# Designing a nanobody against an Acinetobacter resolvase HTH domain protein

The target is a resolvase helix-turn-helix (HTH) domain-containing protein from Acinetobacter, and the sequence here may be just one domain of it. The site is mostly helical and mixes hydrophobic, polar and charged side chains.

Target sequence: MSGQPVPLEKLFKQMAETMQAEQNKFDQAVYQSASPTQKKRMLQNCYDNGIKVPDISKKTGVPESTIYSKIKTRGKK

The binder is a nanobody, numbered sequentially along its chain rather than by an antibody scheme.

Starting design: QVQLVESGGGLVQAGGSLRLSCAASGRDISNYMMGWFRQAPGKEREFVAAIDDVDGDTYYADSVKGRFTISRDNAKNTVYLQMNSLKPEDTAVYYCAARPTFSVYESESSYVYWGQGTQVTVSS

Each trial alters the running best, initially the starting design, and is compared with it. However plausible they look, all structures and binding effects here are computed, not measured.

## Trial 1: R99K + Y111R

In terms of binding, is R99K + Y111R an improvement or a regression?

Prediction: An improvement, and it becomes the running best.

Both positions are in the binder's CDR3. Like the arginine before it, K99 rests on the target's F26 and forms a salt bridge with D27, near the like charge of the target's K59. It also packs against the target's Q23 and D27. R111 keeps the tyrosine's contact with the target's M19, while the binder's V112 loses the target's F26. The lysine may fit more snugly, but neither substitution can be credited alone.

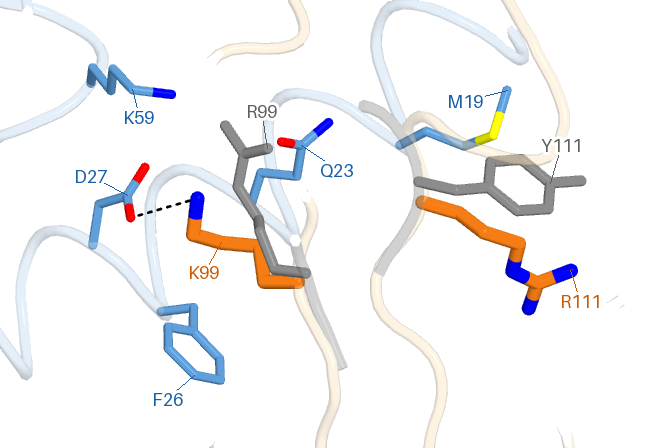
R99K + Y111R near the target's M19, Q23, F26, D27 and K59, with old side chains gray, new ones orange and target residues blue. Only one of the repeated predictions is pictured each time, with dashes for its possible hydrogen bonds; the discussion ignores those that don't recur across predictions.

## Trial 2: V104I

Does V104I make the nanobody a weaker binder?

Prediction: No, binding is about the same, and the running best stays.

In CDR3, valine only grazes the target's Q20, and isoleucine only brushes its D27, C46, I51 and K59. The extra carbon apparently finds nothing to pack firmly against.

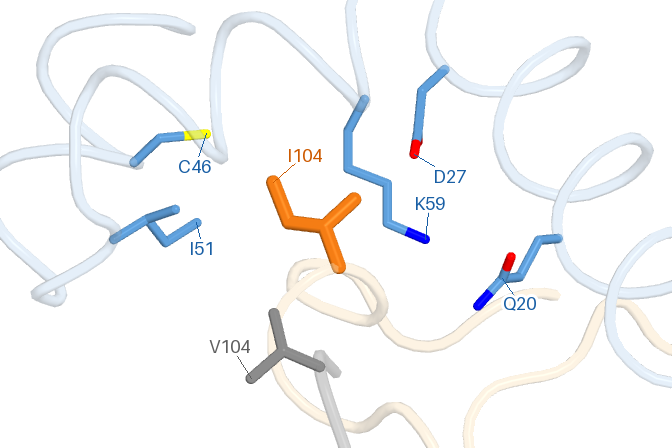
V104I with the target's Q20, D27, C46, I51 and K59.

## Trial 3: Y59M + S107R

If Y59M + S107R were the only difference from the running best, would binding remain the same?

Prediction: No, it would fall sharply.

The binder's Y59, in CDR2, lies against the target's V30, A34, Q38 and M42, whereas S107 in CDR3 makes no lasting contact. The variant cannot be placed reliably on the target. Losing the ring is the likelier cause, though this pair cannot establish that.

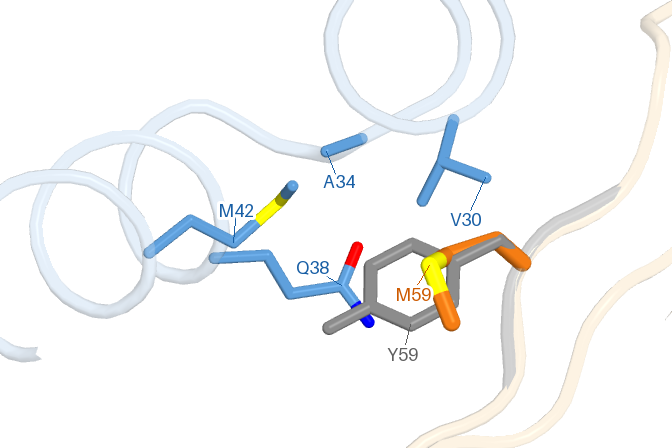
Y59M, laid onto the earlier design's pose, with the target's V30, A34, Q38 and M42.

## Trial 4: D57I

Could D57I cost the binder some of its grip?

Prediction: Yes, the grip loosens.

D57 in CDR2 forms a salt bridge with the target's R41. Isoleucine has no charge to offer and merely skims the target's Q38. The binder shifts, and its T58 and Y59 lose their backbone hydrogen bond and packing, respectively, with Q38. The bridge probably helps hold CDR2 in place.

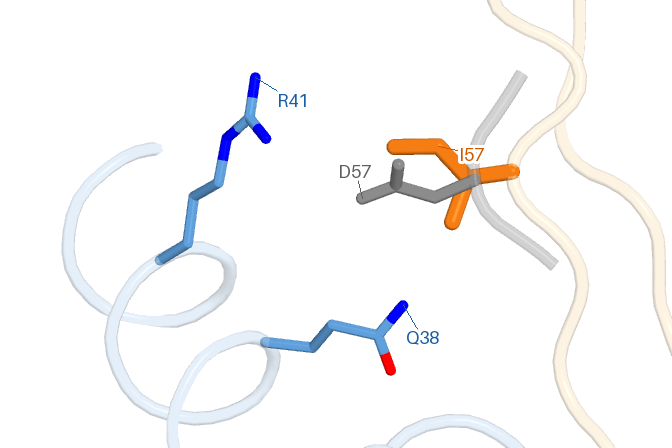
D57I with the target's Q38 and R41.

## Trial 5: K99S

Does K99S improve binding, or is it a liability?

Prediction: It is a liability.

Serine still touches the target's F26 but gives up the packing on Q23 and the salt bridge to D27. The binder's V112 regains the target's F26, yet R111 leaves the target's M19, and V112 and W114 lose its E22. A short, neutral side chain seems unable to stand in for lysine.

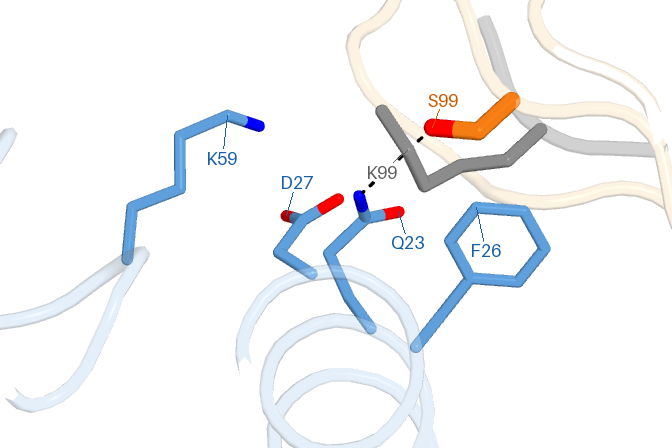
K99S with the target's Q23, F26, D27 and K59.

## Trial 6: G35N

For binding, is G35N a step forward or back from the running best?

Prediction: A large step back.

G35, in CDR1, sits just within reach of the target's F26. With asparagine, no dependable binding arrangement emerges. Glycine probably leaves room for the target's ring, which a polar side chain would crowd.

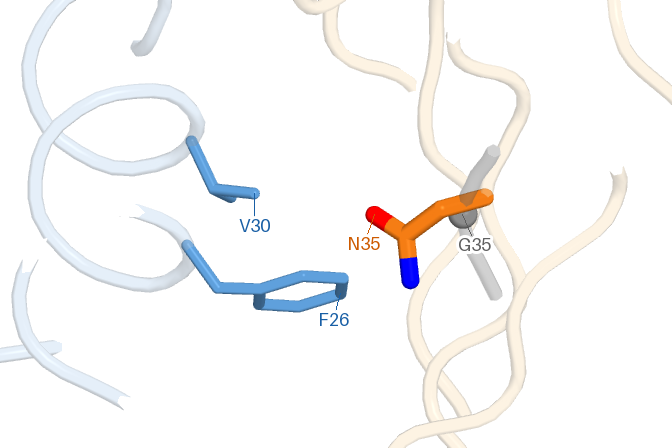
G35N with the target's F26 and V30.

## Trial 7: K99Y

Does K99Y weaken binding to the target?

Prediction: Yes, greatly.

Tyrosine cannot reproduce the lysine's salt bridge to the target's D27, and the modelled complex becomes uncertain. A rigid ring may also fit poorly where a flexible chain lay along the target's Q23 and F26.

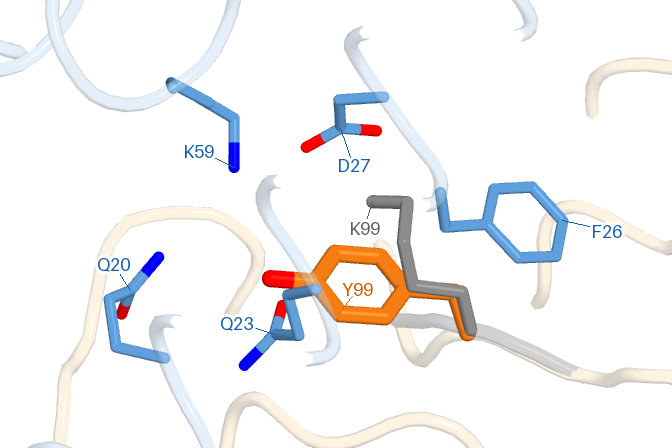
K99Y, laid onto the earlier design's pose, with the target's Q20, Q23, F26, D27 and K59.

## Trial 8: Y59M

With Y59M as the only change, would binding remain the same?

Prediction: No, it would drop steeply.

Again the binder finds no clear placement, so this substitution does the damage even without S107R. Methionine is hydrophobic, but it presumably cannot cover the target's V30, A34, Q38 and M42 as a flat ring does.

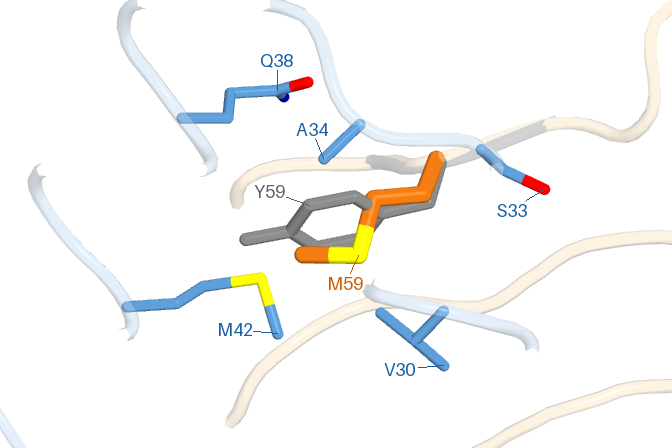
Y59M, laid onto the earlier design's pose, with the target's V30, S33, A34, Q38 and M42.

## Trial 9: K99E

Could K99E loosen the binder's hold?

Prediction: Yes, the hold loosens.

Glutamate puts a negative charge where lysine paired with the target's acidic D27. The variant's position is uncertain, but the target's nearby K59 apparently does not compensate. With serine and tyrosine also falling short, this position seems to favor a long, positive side chain.

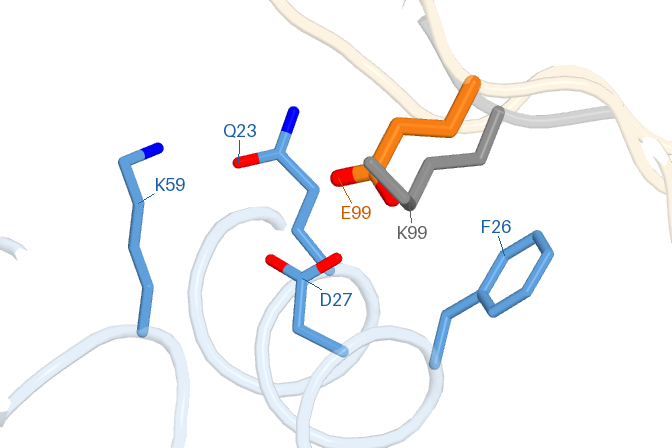
K99E with the target's Q23, F26, D27 and K59.

## Trial 10: Y59N + S110T

Is Y59N + S110T a help to binding, or a liability?

Prediction: A severe liability.

Small, polar asparagine replaces the ring covering the target's V30 and M42. In CDR3, S110 hydrogen-bonds to the target's Q23 through the backbone, which threonine could in principle also do. No trustworthy complex results, and the effects cannot be separated, though the lost tyrosine is the stronger suspect.

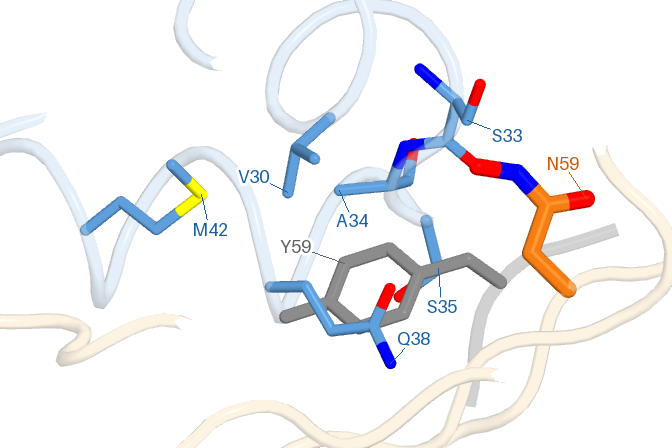
Y59N with the target's V30, S33, A34, S35, Q38 and M42.

## Trial 11: Y105P

In terms of binding, is Y105P an improvement or a regression?

Prediction: An improvement, and it is carried forward as the running best.

In the preceding design, Y105 in CDR3 has no stable contact. Proline settles against the target's N49 and I51. The binder's F102 gains packing on the target's Y31 and a backbone hydrogen bond to its K59, and the binder's S103 now packs against the target's N45. Proline restricts the backbone, so it may hold the loop in a shape that seats these neighbors better.

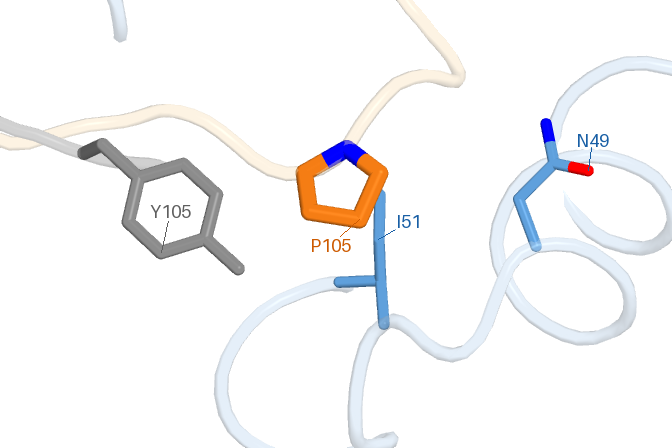
Y105P, with the old binder laid onto the new pose, beside the target's N49 and I51.

## Trial 12: F102P + E106L

Does F102P + E106L make this a weaker binder?

Prediction: Yes, a weaker one.

F102 nestles among the target's D27, Y31, M42, C46, K59 and T60. The binder's E106, also in CDR3, forms a salt bridge with the target's K59, though close to its acidic D27. Neither replacement keeps a consistent contact, and the binder's S103 loses the target's N45, C46 and N49. Removing the ring, the charge or both could be responsible.

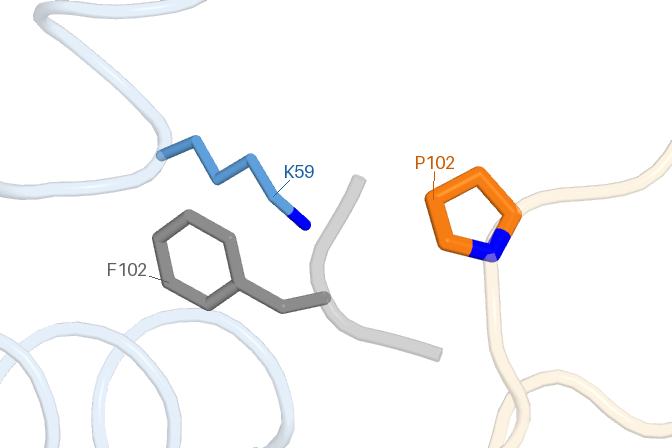
F102P, with the old binder laid onto the new pose, beside the target's K59.

## Trial 13: V104I

If V104I were the only difference from the running best, which now contains P105, would binding remain the same?

Prediction: Yes, roughly, so valine stays.

Both side chains make only glancing contact with the target's I51. This position appears too peripheral for a small increase in size to matter.

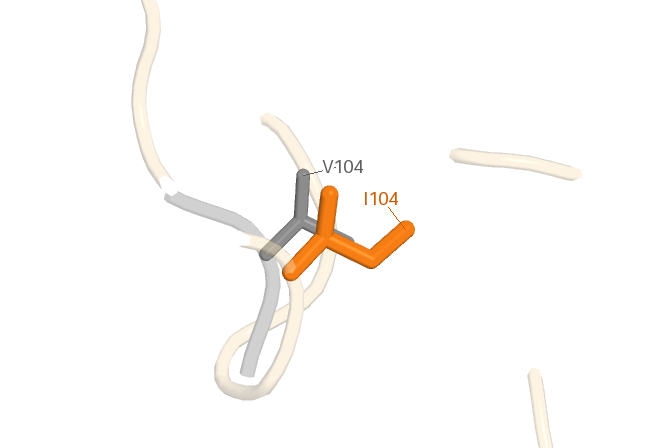
V104I, with no target residue close enough to be drawn.

## Trial 14: Y59Q

Could Y59Q cost the binder some of its grip?

Prediction: Yes, a great deal of it.

The complex is no longer well defined. Glutamine reaches further than asparagine, but its amide is probably a poor substitute for an aromatic face against the target's V30, A34 and M42.

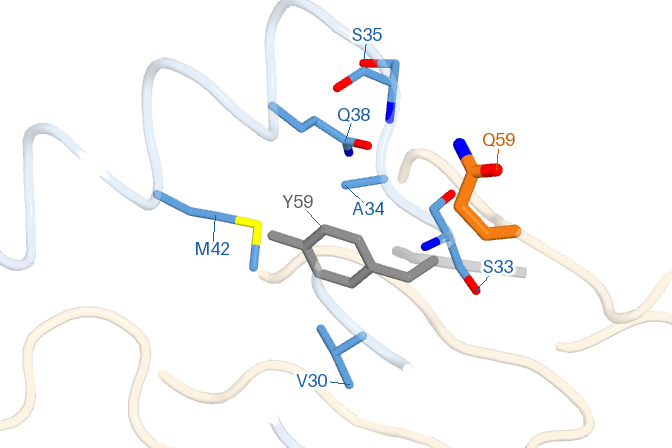
Y59Q with the target's V30, S33, A34, S35, Q38 and M42.

## Trial 15: F102L + S110Y

Does F102L + S110Y improve binding, or detract from it?

Prediction: It detracts.

Leucine retains the target's D27, M42 and C46 but loses Y31, T60 and K59, including the backbone hydrogen bond. The binder's Y110 keeps its backbone bond to the target's Q23 and adds packing there and on Q20. Meanwhile, the binder's K99 stops packing on the target's D27, and S103 loses a hydrogen bond to the target's N49. Leucine may underfill the phenylalanine's space, although the new tyrosine could also disturb the loop.

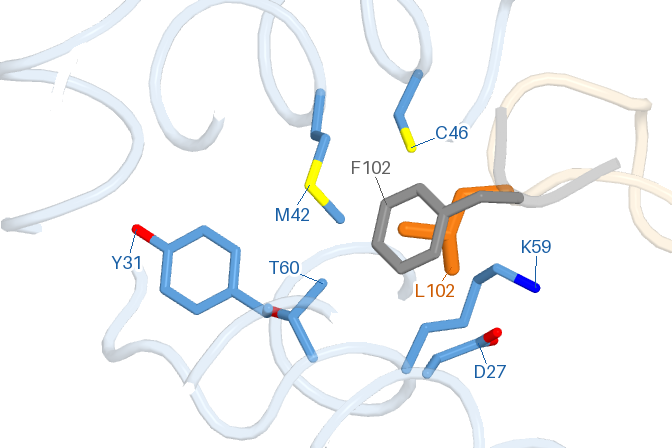
F102L with the target's D27, Y31, M42, C46, K59 and T60.

## Trial 16: Y59K

For binding, is Y59K a gain or a regression?

Prediction: A large regression.

Lysine brings a charge to the largely nonpolar patch around the target's V30 and A34, and the binder has no convincing placement. Since uncharged replacements fare badly too, the missing ring is the simplest explanation.

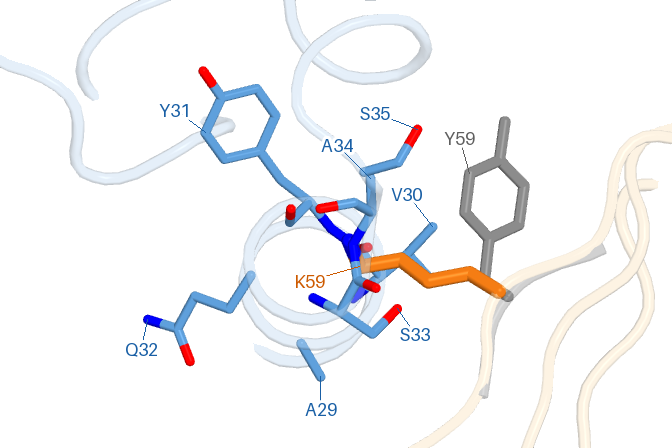
Y59K, laid onto the earlier design's pose, with the target's A29, V30, Y31, Q32, S33, A34 and S35.

## Trial 17: Y59Q + F102L

Does Y59Q + F102L weaken binding?

Prediction: Yes, drastically.

The pair removes the CDR2 and CDR3 rings that both touch the target's M42, leaving the complex unresolved. Y59Q alone already causes a large predicted loss, so this says little about leucine.

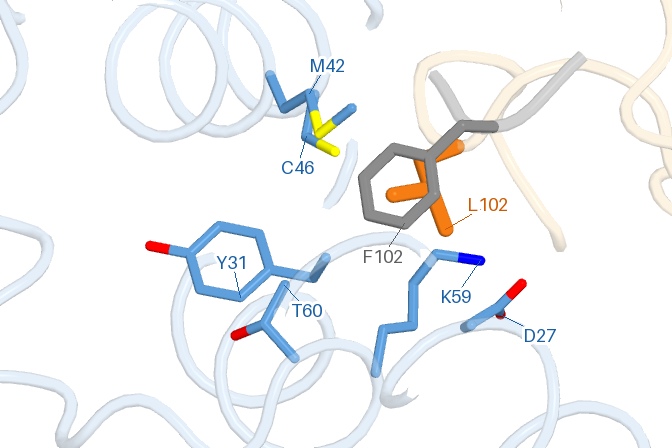
F102L with the target's D27, Y31, M42, C46, K59 and T60.

## Trial 18: P100I

With P100I as the only change, would binding remain the same?

Prediction: No, it would increase, making this the running best.

P100 in CDR3 makes no persistent contact, and isoleucine only grazes the target's Q23, while the binder's F102 loses the target's T60. These contacts do not explain the gain. Removing proline may let the backbone beside the binder's K99 relax.

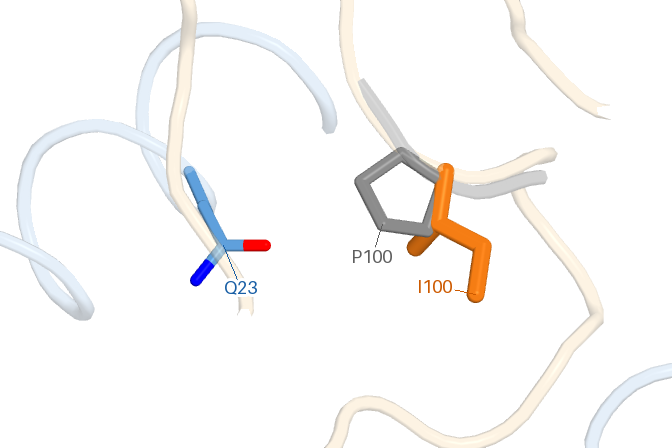
P100I with the target's Q23.

## What this target wants from a binder

The best design overall carries R99K + P100I + Y105P + Y111R. It is predicted to bind far better than the starting design, with a confidently modelled interface.

Final design: QVQLVESGGGLVQAGGSLRLSCAASGRDISNYMMGWFRQAPGKEREFVAAIDDVDGDTYYADSVKGRFTISRDNAKNTVYLQMNSLKPEDTAVYYCAAKITFSVPESESSRVYWGQGTQVTVSS

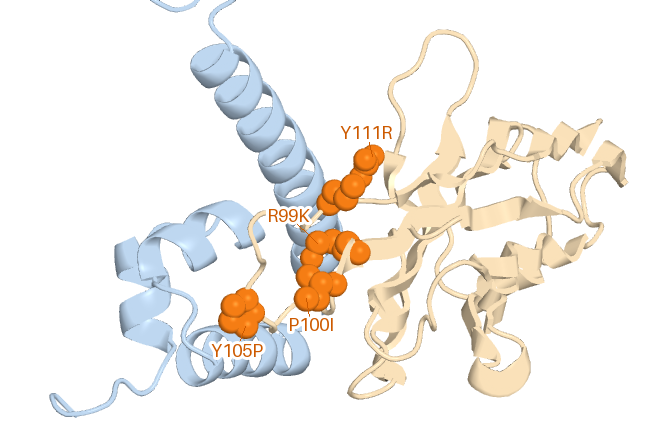
The whole final complex, with the target pale blue, the binder pale orange and side chains that differ from the start as orange spheres.

The predictions favor hydrophobic cover for the target's F26 and V30. The binder's M33, F37, F47, A97 and V112 supply much of it, though none is varied here, and G35 appears to need to stay small. In CDR2, they favor tyrosine at position 59 against the target's V30, A34, Q38 and M42, and aspartate at 57 to pair with its R41.

In CDR3, they favor a long, positive side chain at 99 facing the target's D27, isoleucine over proline at 100, and proline at 105 beside the target's I51. Phenylalanine at 102 looks worth keeping against the target's Y31, M42 and C46, though it is never replaced alone. Likewise, R111 on the target's M19 arrives only together with K99. Position 104 accepts valine or isoleucine.

The predictions argue against trading the binder's Y59 for a flexible or polar side chain, crowding position 35, making 57 hydrophobic, or putting a short, aromatic or acidic residue at 99.